Mutating a minibinder against a Mobiluncus curtisii helix-turn-helix protein

The target is a DNA-binding helix-turn-helix protein from Mobiluncus curtisii.

Target sequence: MDMEIVETPVDTPEKFGQLIRMRRVIFDYTQENLAEKAGVSRMAIKRLEAGNPNVRLDTALKAAQAVGVPLPTILEGNPK

Starting binder: SREELERLRRIGERFVDEIERAGGEPAEEYERLKRQFDERLRRLRSINAKVELLENFAIVVVERAPELVKDESEEERWDVVLGLAAIFKKELMQ

Here is the predicted structure of the unmutated complex.
């Protein structure tokens, strides 16, 4: 009866980027709002959400914290 | 931009309209999933848990309505998922 939790292990840059984008949409943030909250540039957020594999780890962590993604999710999927 | 958020909301609304217009098993499955979402949402106490539930609900609906997103790119499927999140996020405040 329970709705199955989608196991979306954040195991690729693309999946991680989409998780961040989805939370940003849920919170009604523009990319600029998220960038300001995370302390990074808007272009960094754009690249992160697009799944760019070269995004810096600290950018990914700051964005994830800004939208409440827990640290185990970040560590499982975000490449160094 | 606000335009992106409005576009996504319209995508989500159109997708739900298409499920309901299709009727039959897809519409019944969507209604079952929506009832489960609503019931579980009422029982959750934290915004983070409610957000996780909404994320799961949006993904599951798109996975179980494949004929409506058949032959769409991965990006287009994600736009539908995001659209559903955009239209149902207001329920997190209840």
């Amino acid at each position: 009866m329970d709705m199955e939790i989608v196991e979306t292990p954040v195991d690729t840059p693309e999946k991680f980027g989409q998780l961040i984008r989805m939370r940003r949409v849920i919170f009604d943030y523009t990319q600029e709002n998220l960038a300001e909250k995370a302390g990074v540039s808007r272009m960094a957020i754009k690249r992160l959400e697009a799944g760019n594999p070269n995004v810096r780890l600290d950018t990914a962590l700051k964005a994830a914290q800004a939208v409440g993604v827990p640290l185990p999710t970040i560590l499982e999927g975000n490449p160094k | 931009s606000r335009e992106e958020l409005e576009r996504l909301r319209r995508i989500g609304e159109r997708f739900v309209d298409e499920i309901e217009r299709a009727g039959g098993e897809p519409a019944e499955e969507y209604e079952r999933l929506k009832r489960q979402f609503d019931e579980r949402l009422r029982r959750l106490r934290s915004i983070n848990a409610k957000v996780e539930l909404l994320e799961n609900f949006a993904i599951v609906v798109v996975e179980r309505a494949p004929e409506l997103v058949k032959d769409e790119s991965e990006e287009e499927r994600w736009d539908v998922v995001l659209g559903l999140a955009a239209i149902f996020k207001k329920e997190l405040m209840q």

Every structure and binding outcome described here is a computational prediction, not a measurement.

Round 1. Problem: Does Glu55→Leu improve the binder's affinity? Solution: No, predicted affinity drops. On binder helix 3, Glu55 rests against target Met22 and Arg23, forming a salt bridge with the latter. Leucine keeps Met22 and trades Arg23 for Ile26, while binder Asn48 and Glu52 pick up Arg23. A purely hydrophobic side chain seems a poor fit here, and the starting binder remains the parent sequence.

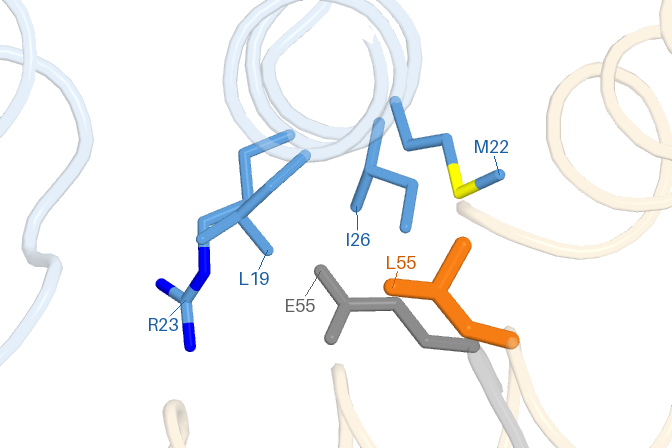
Glu55→Leu, with the old side chain gray, the new one orange, and target Leu19, Met22, Arg23 and Ile26 blue. The close-ups each come from a single predicted structure, whose polar contacts are dashed; only those that persist from model to model count as bonds in the text.

Round 2. Problem: Would Arg40→Phe be a step backward? Solution: Yes, predicted binding worsens sharply. Arg40, on binder helix 2, only grazes target Asp2 and Met3, yet the mutant has no reliable placement on the target. A flexible positive side chain may suit this acidic stretch better than an aromatic ring.

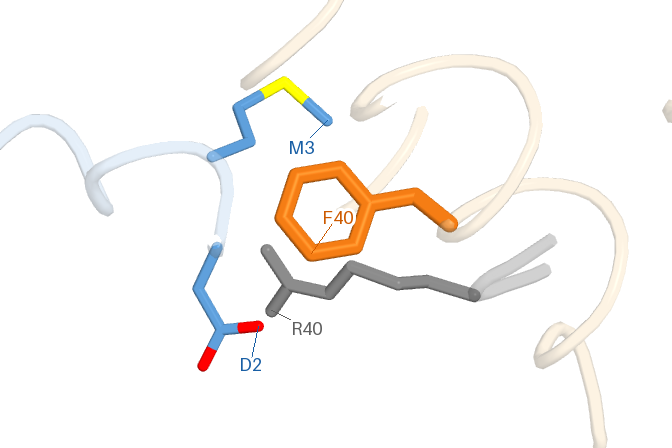
Arg40→Phe overlaid on the parent's pose, beside target Asp2 and Met3.

Round 3. Problem: Does Phe57→Met make a better or a worse binder? Solution: A far worse one, in the prediction. Phe57, on binder helix 3, has no consistent target contact, and with methionine the binding arrangement becomes uncertain. Contacts don't explain this, though the ring may support the binder's own fold.

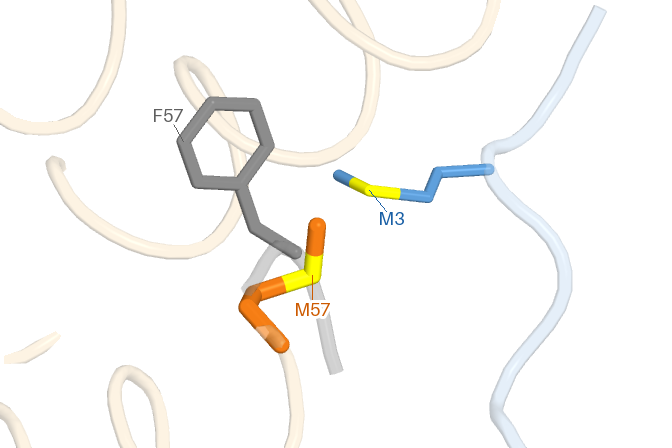
Phe57→Met overlaid on the parent's pose, with target Met3.

Round 4. Problem: Could you tell me whether Phe57→Tyr improves affinity? Solution: No, expected affinity falls steeply. Tyrosine keeps the ring and adds only a hydroxyl, but again no convincing complex emerges. Together with the methionine result, this suggests that the site needs both the shape and the nonpolar character of phenylalanine.

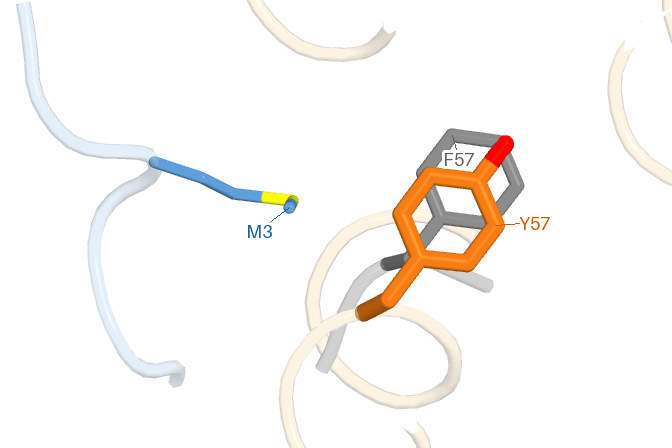
Phe57→Tyr overlaid on the parent's pose, with target Met3.

Round 5. Problem: Would Phe37→Ile set the binder back? Solution: Yes, modelled binding is much worse. Phe37, on binder helix 2, makes no lasting contact with the target, and the mutant cannot be placed with confidence. A smaller, branched side chain might disturb packing between the binder's helices.

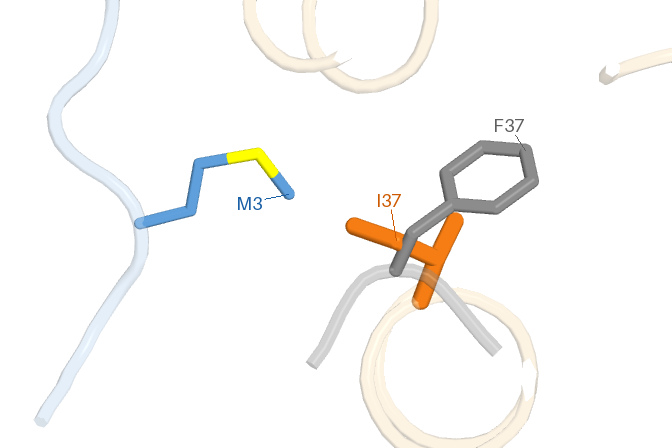
Phe37→Ile overlaid on the parent's pose, with target Met3.

Round 6. Problem: Is the binder better or worse with Glu4→Val? Solution: It is predicted to be far worse. On binder helix 1, Glu4 forms salt bridges with target Arg21 and Arg24. Valine cannot pair with either arginine, which plausibly explains why the mutant finds no dependable binding mode.

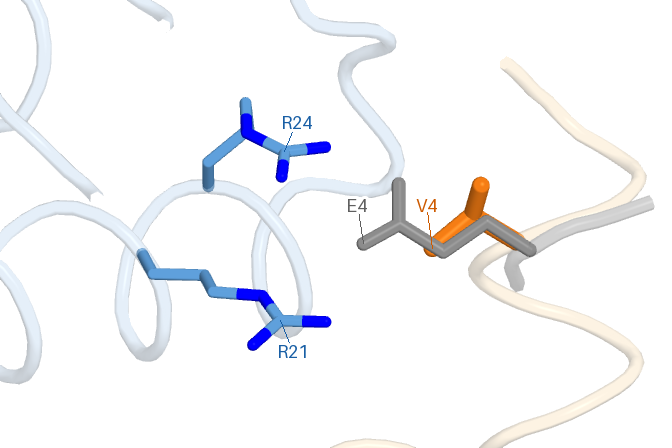
Glu4→Val overlaid on the parent's pose, beside target Arg21 and Arg24.

Round 7. Problem: Does Lys89→Glu raise affinity? Solution: No, computed affinity drops heavily. Lys89, on binder helix 4, hydrogen-bonds to the backbone of target Val25, leans on Ile26 and forms a salt bridge with Asp28. Glutamate keeps only the Ile26 contact and probably repels Asp28. The binder shifts, and its Leu54 loses touch with target Ile26.

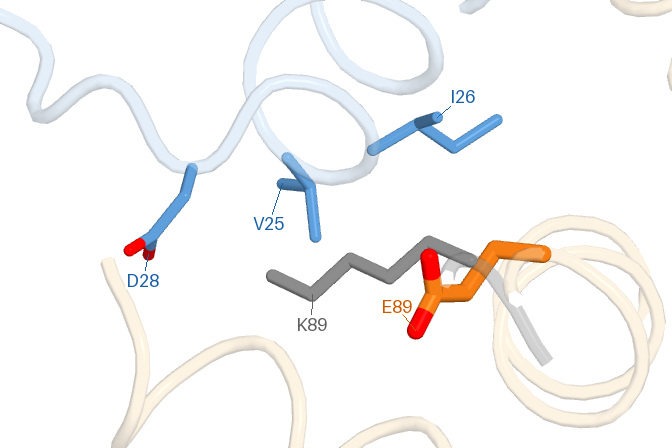
Lys89→Glu with target Val25, Ile26 and Asp28.

Round 8. Problem: Would Glu28→Arg be a step backward? Solution: No, it is a predicted step forward. Neither side chain at this helix 2 position holds a target contact, but binder Leu33 and Gln36 now meet target Glu4, and Gln36 hydrogen-bonds to the backbone of target Ile5. The benefit looks indirect: a less negative helix may sit more comfortably beside the target's acidic N-terminal stretch. This mutant becomes the parent sequence.

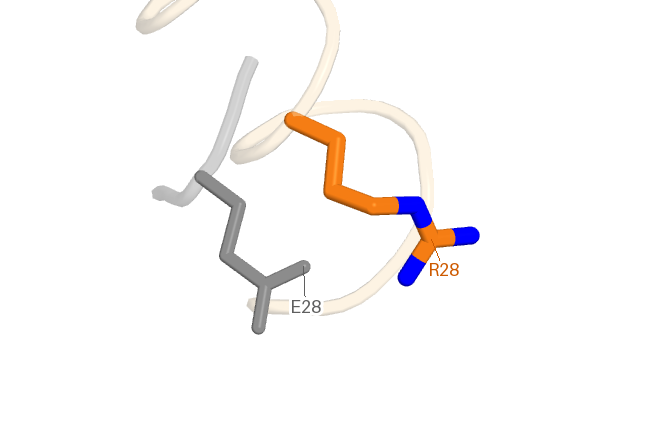
Glu28→Arg, with no target residue near enough to draw.

Round 9. Problem: Does Glu55→Ile give a better or a worse binder? Solution: A worse one, as modelled. Like leucine, isoleucine touches target Met22 and Ile26 and lets go of Arg23. Binder Arg32 and Leu33 also lose their hold on target Glu4, although new contacts appear elsewhere. Hydrophobic packing alone again seems insufficient at position 55.

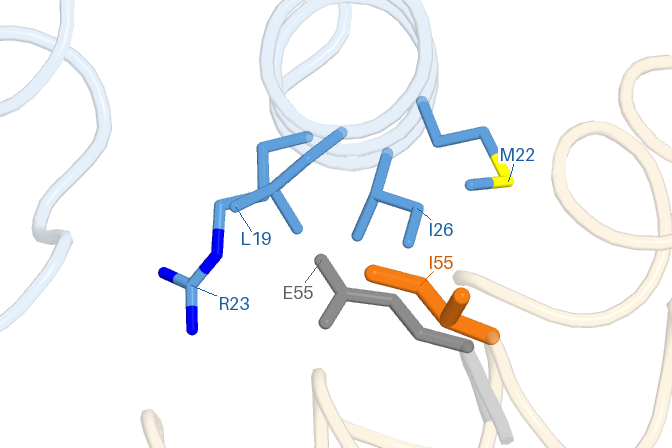
Glu55→Ile with target Leu19, Met22, Arg23 and Ile26.

Round 10. Problem: Can Ala85→Leu improve affinity? Solution: No, predicted affinity is about steady. On binder helix 4, alanine and leucine both nestle against target Met22 and Ile26. Changes elsewhere may cancel out: binder Leu5 reaches target Thr30, for example, while binder Asp79 loses its salt bridge to target Arg21. The parent sequence keeps alanine.

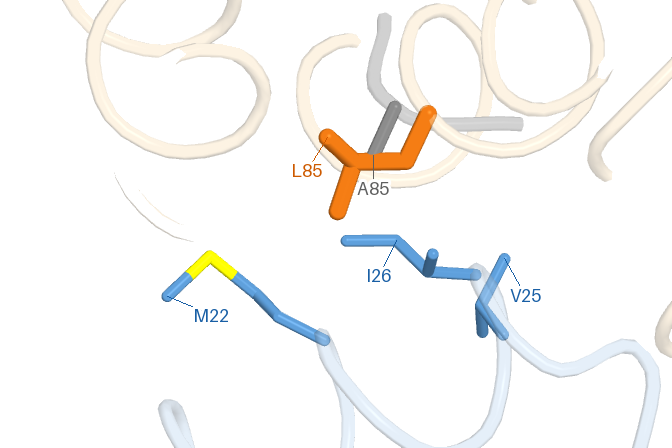
Ala85→Leu with target Met22, Val25 and Ile26.

Round 11. Problem: Would Leu92→Met be a setback? Solution: Yes, computed binding worsens. Near the end of binder helix 4, either residue merely brushes target Ile26, so local contacts offer no explanation. Farther off, binder Gln36 and Arg40 gain contacts with target Met3 and Ile5, while binder Arg32 and Leu33 part from target Glu4.

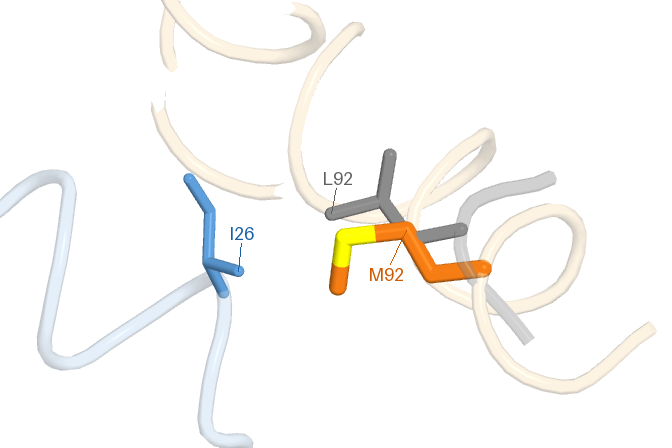
Leu92→Met with target Ile26.

Round 12. Problem: Does Ala85→Glu leave the binder better or worse? Solution: Far worse, by prediction. Alanine lies against target Met22 and Ile26, whereas the glutamate mutant yields no trustworthy complex. Since the bulkier leucine is tolerated, the likely trouble is burying a charge against this hydrophobic patch.

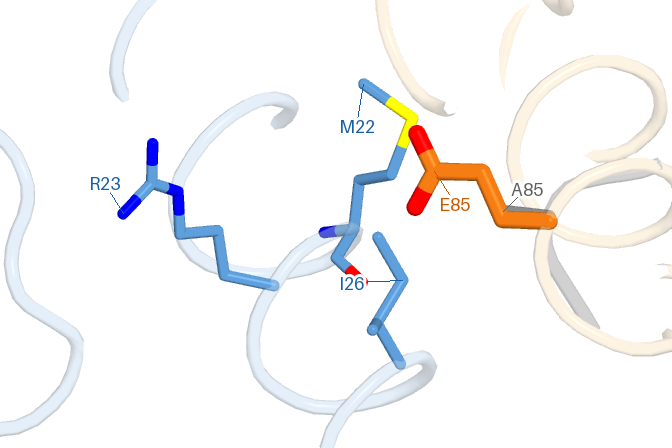
Ala85→Glu overlaid on the parent's pose, with target Met22, Arg23 and Ile26.

Round 13. Problem: Could you tell me whether Val51→Gln improves affinity? Solution: No, expected affinity plunges. Val51, on binder helix 3, fits against target Arg23, Ile26 and Phe27. With glutamine, no clear docking arrangement remains, perhaps because a longer, polar side chain is ill suited to this largely greasy spot.

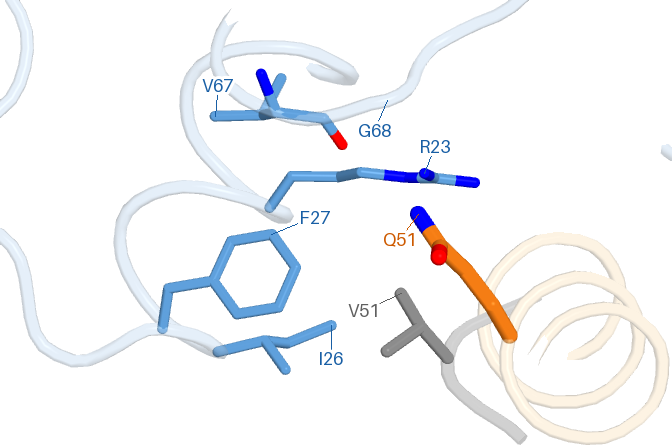
Val51→Gln overlaid on the parent's pose, with target Arg23, Ile26, Phe27, Val67 and Gly68.

Round 14. Problem: Would Glu55→Arg be a step backward? Solution: No, modelled binding takes a step forward. Arginine gives up glutamate's salt bridge to target Arg23 but keeps Met22, reaches Leu19 and hydrogen-bonds to the backbone of Thr8. Binder Asn56 also gains hydrogen bonds to target Thr8, and binder Arg2 meets target Thr30. Position 55 apparently favors a flexible stem for packing with a polar tip, a combination that leucine and isoleucine lack. The mutation joins Glu28→Arg in the parent sequence.

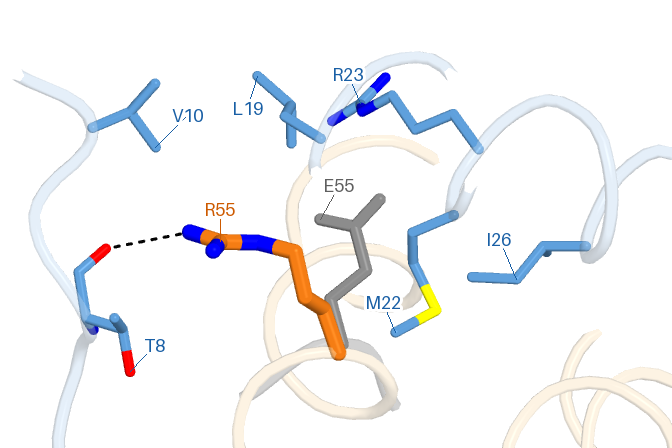
Glu55→Arg with target Thr8, Val10, Leu19, Met22, Arg23 and Ile26.

Round 15. Problem: Does Leu8→Tyr make a better or a worse binder? Solution: Neither; predicted binding stays comparable. Leu8, on binder helix 1, skims target Arg21 and Val25, while tyrosine settles onto Val25. Binder Glu4 and Asp79 lose their salt bridges to target Arg21, possibly offsetting the added packing. Leucine stays.

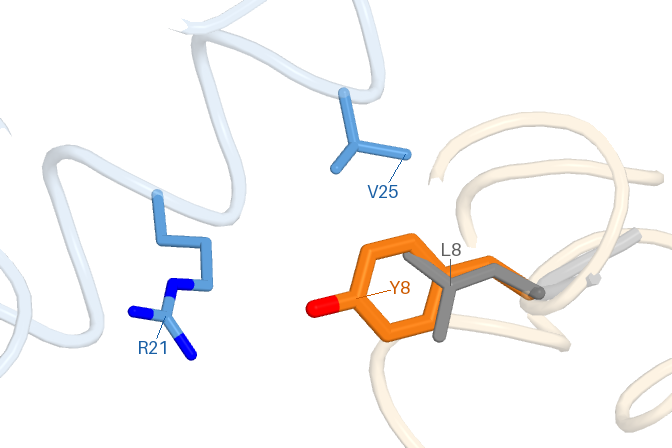
Leu8→Tyr with target Arg21 and Val25.

Round 16. Problem: Does Lys89→Gly improve affinity? Solution: No, computed affinity drops. Glycine loses the hydrogen bond to target Val25 and the salt bridge to Asp28, and scarcely reaches Ile26. Binder Arg2 also loses contacts with target Asp28 and Thr30. With both glycine and glutamate faring worse, lysine's reach and positive charge appear to matter.

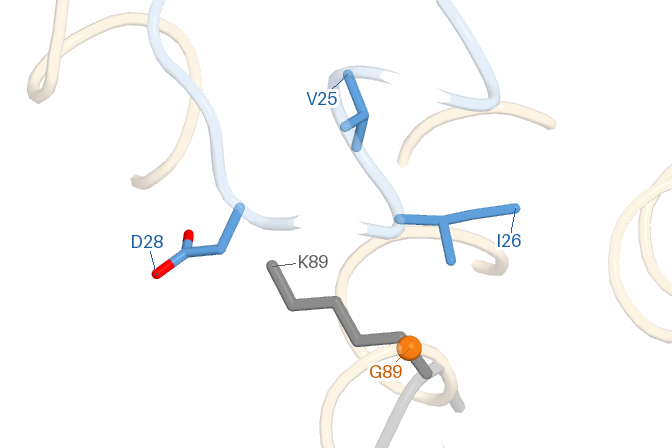
Lys89→Gly with target Val25, Ile26 and Asp28.

Round 17. Problem: Would Glu63→Lys set the binder back? Solution: No, the prediction is more like standing still. Neither residue at this helix 3 position engages the target consistently, which may be why reversing the charge matters little. The mutation is not carried forward.

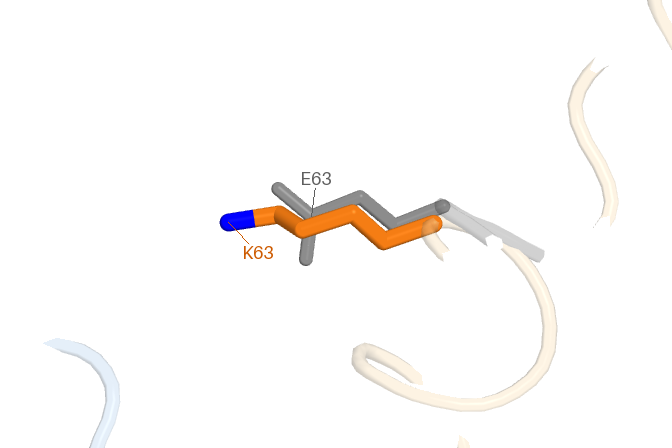
Glu63→Lys, with no target residue near enough to draw.

The best design overall carries Glu28→Arg + Glu55→Arg. It is predicted to bind far better than the starting binder, and its interface is modelled with confidence.

Final binder: SREELERLRRIGERFVDEIERAGGEPAREYERLKRQFDERLRRLRSINAKVELLRNFAIVVVERAPELVKDESEEERWDVVLGLAAIFKKELMQ

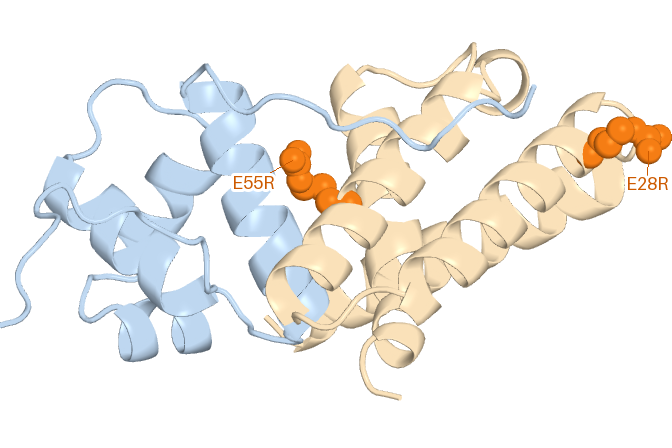
The final complex, with the target pale blue, the binder pale orange, and binder Arg28 and Arg55 as orange spheres.

So what does this target want? The predictions favor nonpolar cover for the target helix bearing Met22, Val25, Ile26 and Phe27, supplied by binder Leu5, Val51, Leu54, Trp78, Leu82 and Ala85. Valine is preferred to glutamine at position 51, and position 85 accepts alanine or leucine. Around that patch they favor complementary charges: binder Glu4 with target Arg21 and Arg24, and binder Lys89 with target Asp28.

Along the target's N-terminal loop, they favor backbone hydrogen bonds, made by binder Gln36, Arg40, Arg55 and Asn56. Arginine does best of the residues tried at position 55, where it both packs and bonds, and it seems to help indirectly at binder position 28.

The predictions argue against a purely hydrophobic residue at binder positions 4, 40 or 55, an acid at 85 or 89, and glycine at 89. They also favor keeping binder Phe37, Phe57 and Leu92, a reminder that a residue with little target contact is not necessarily free to change.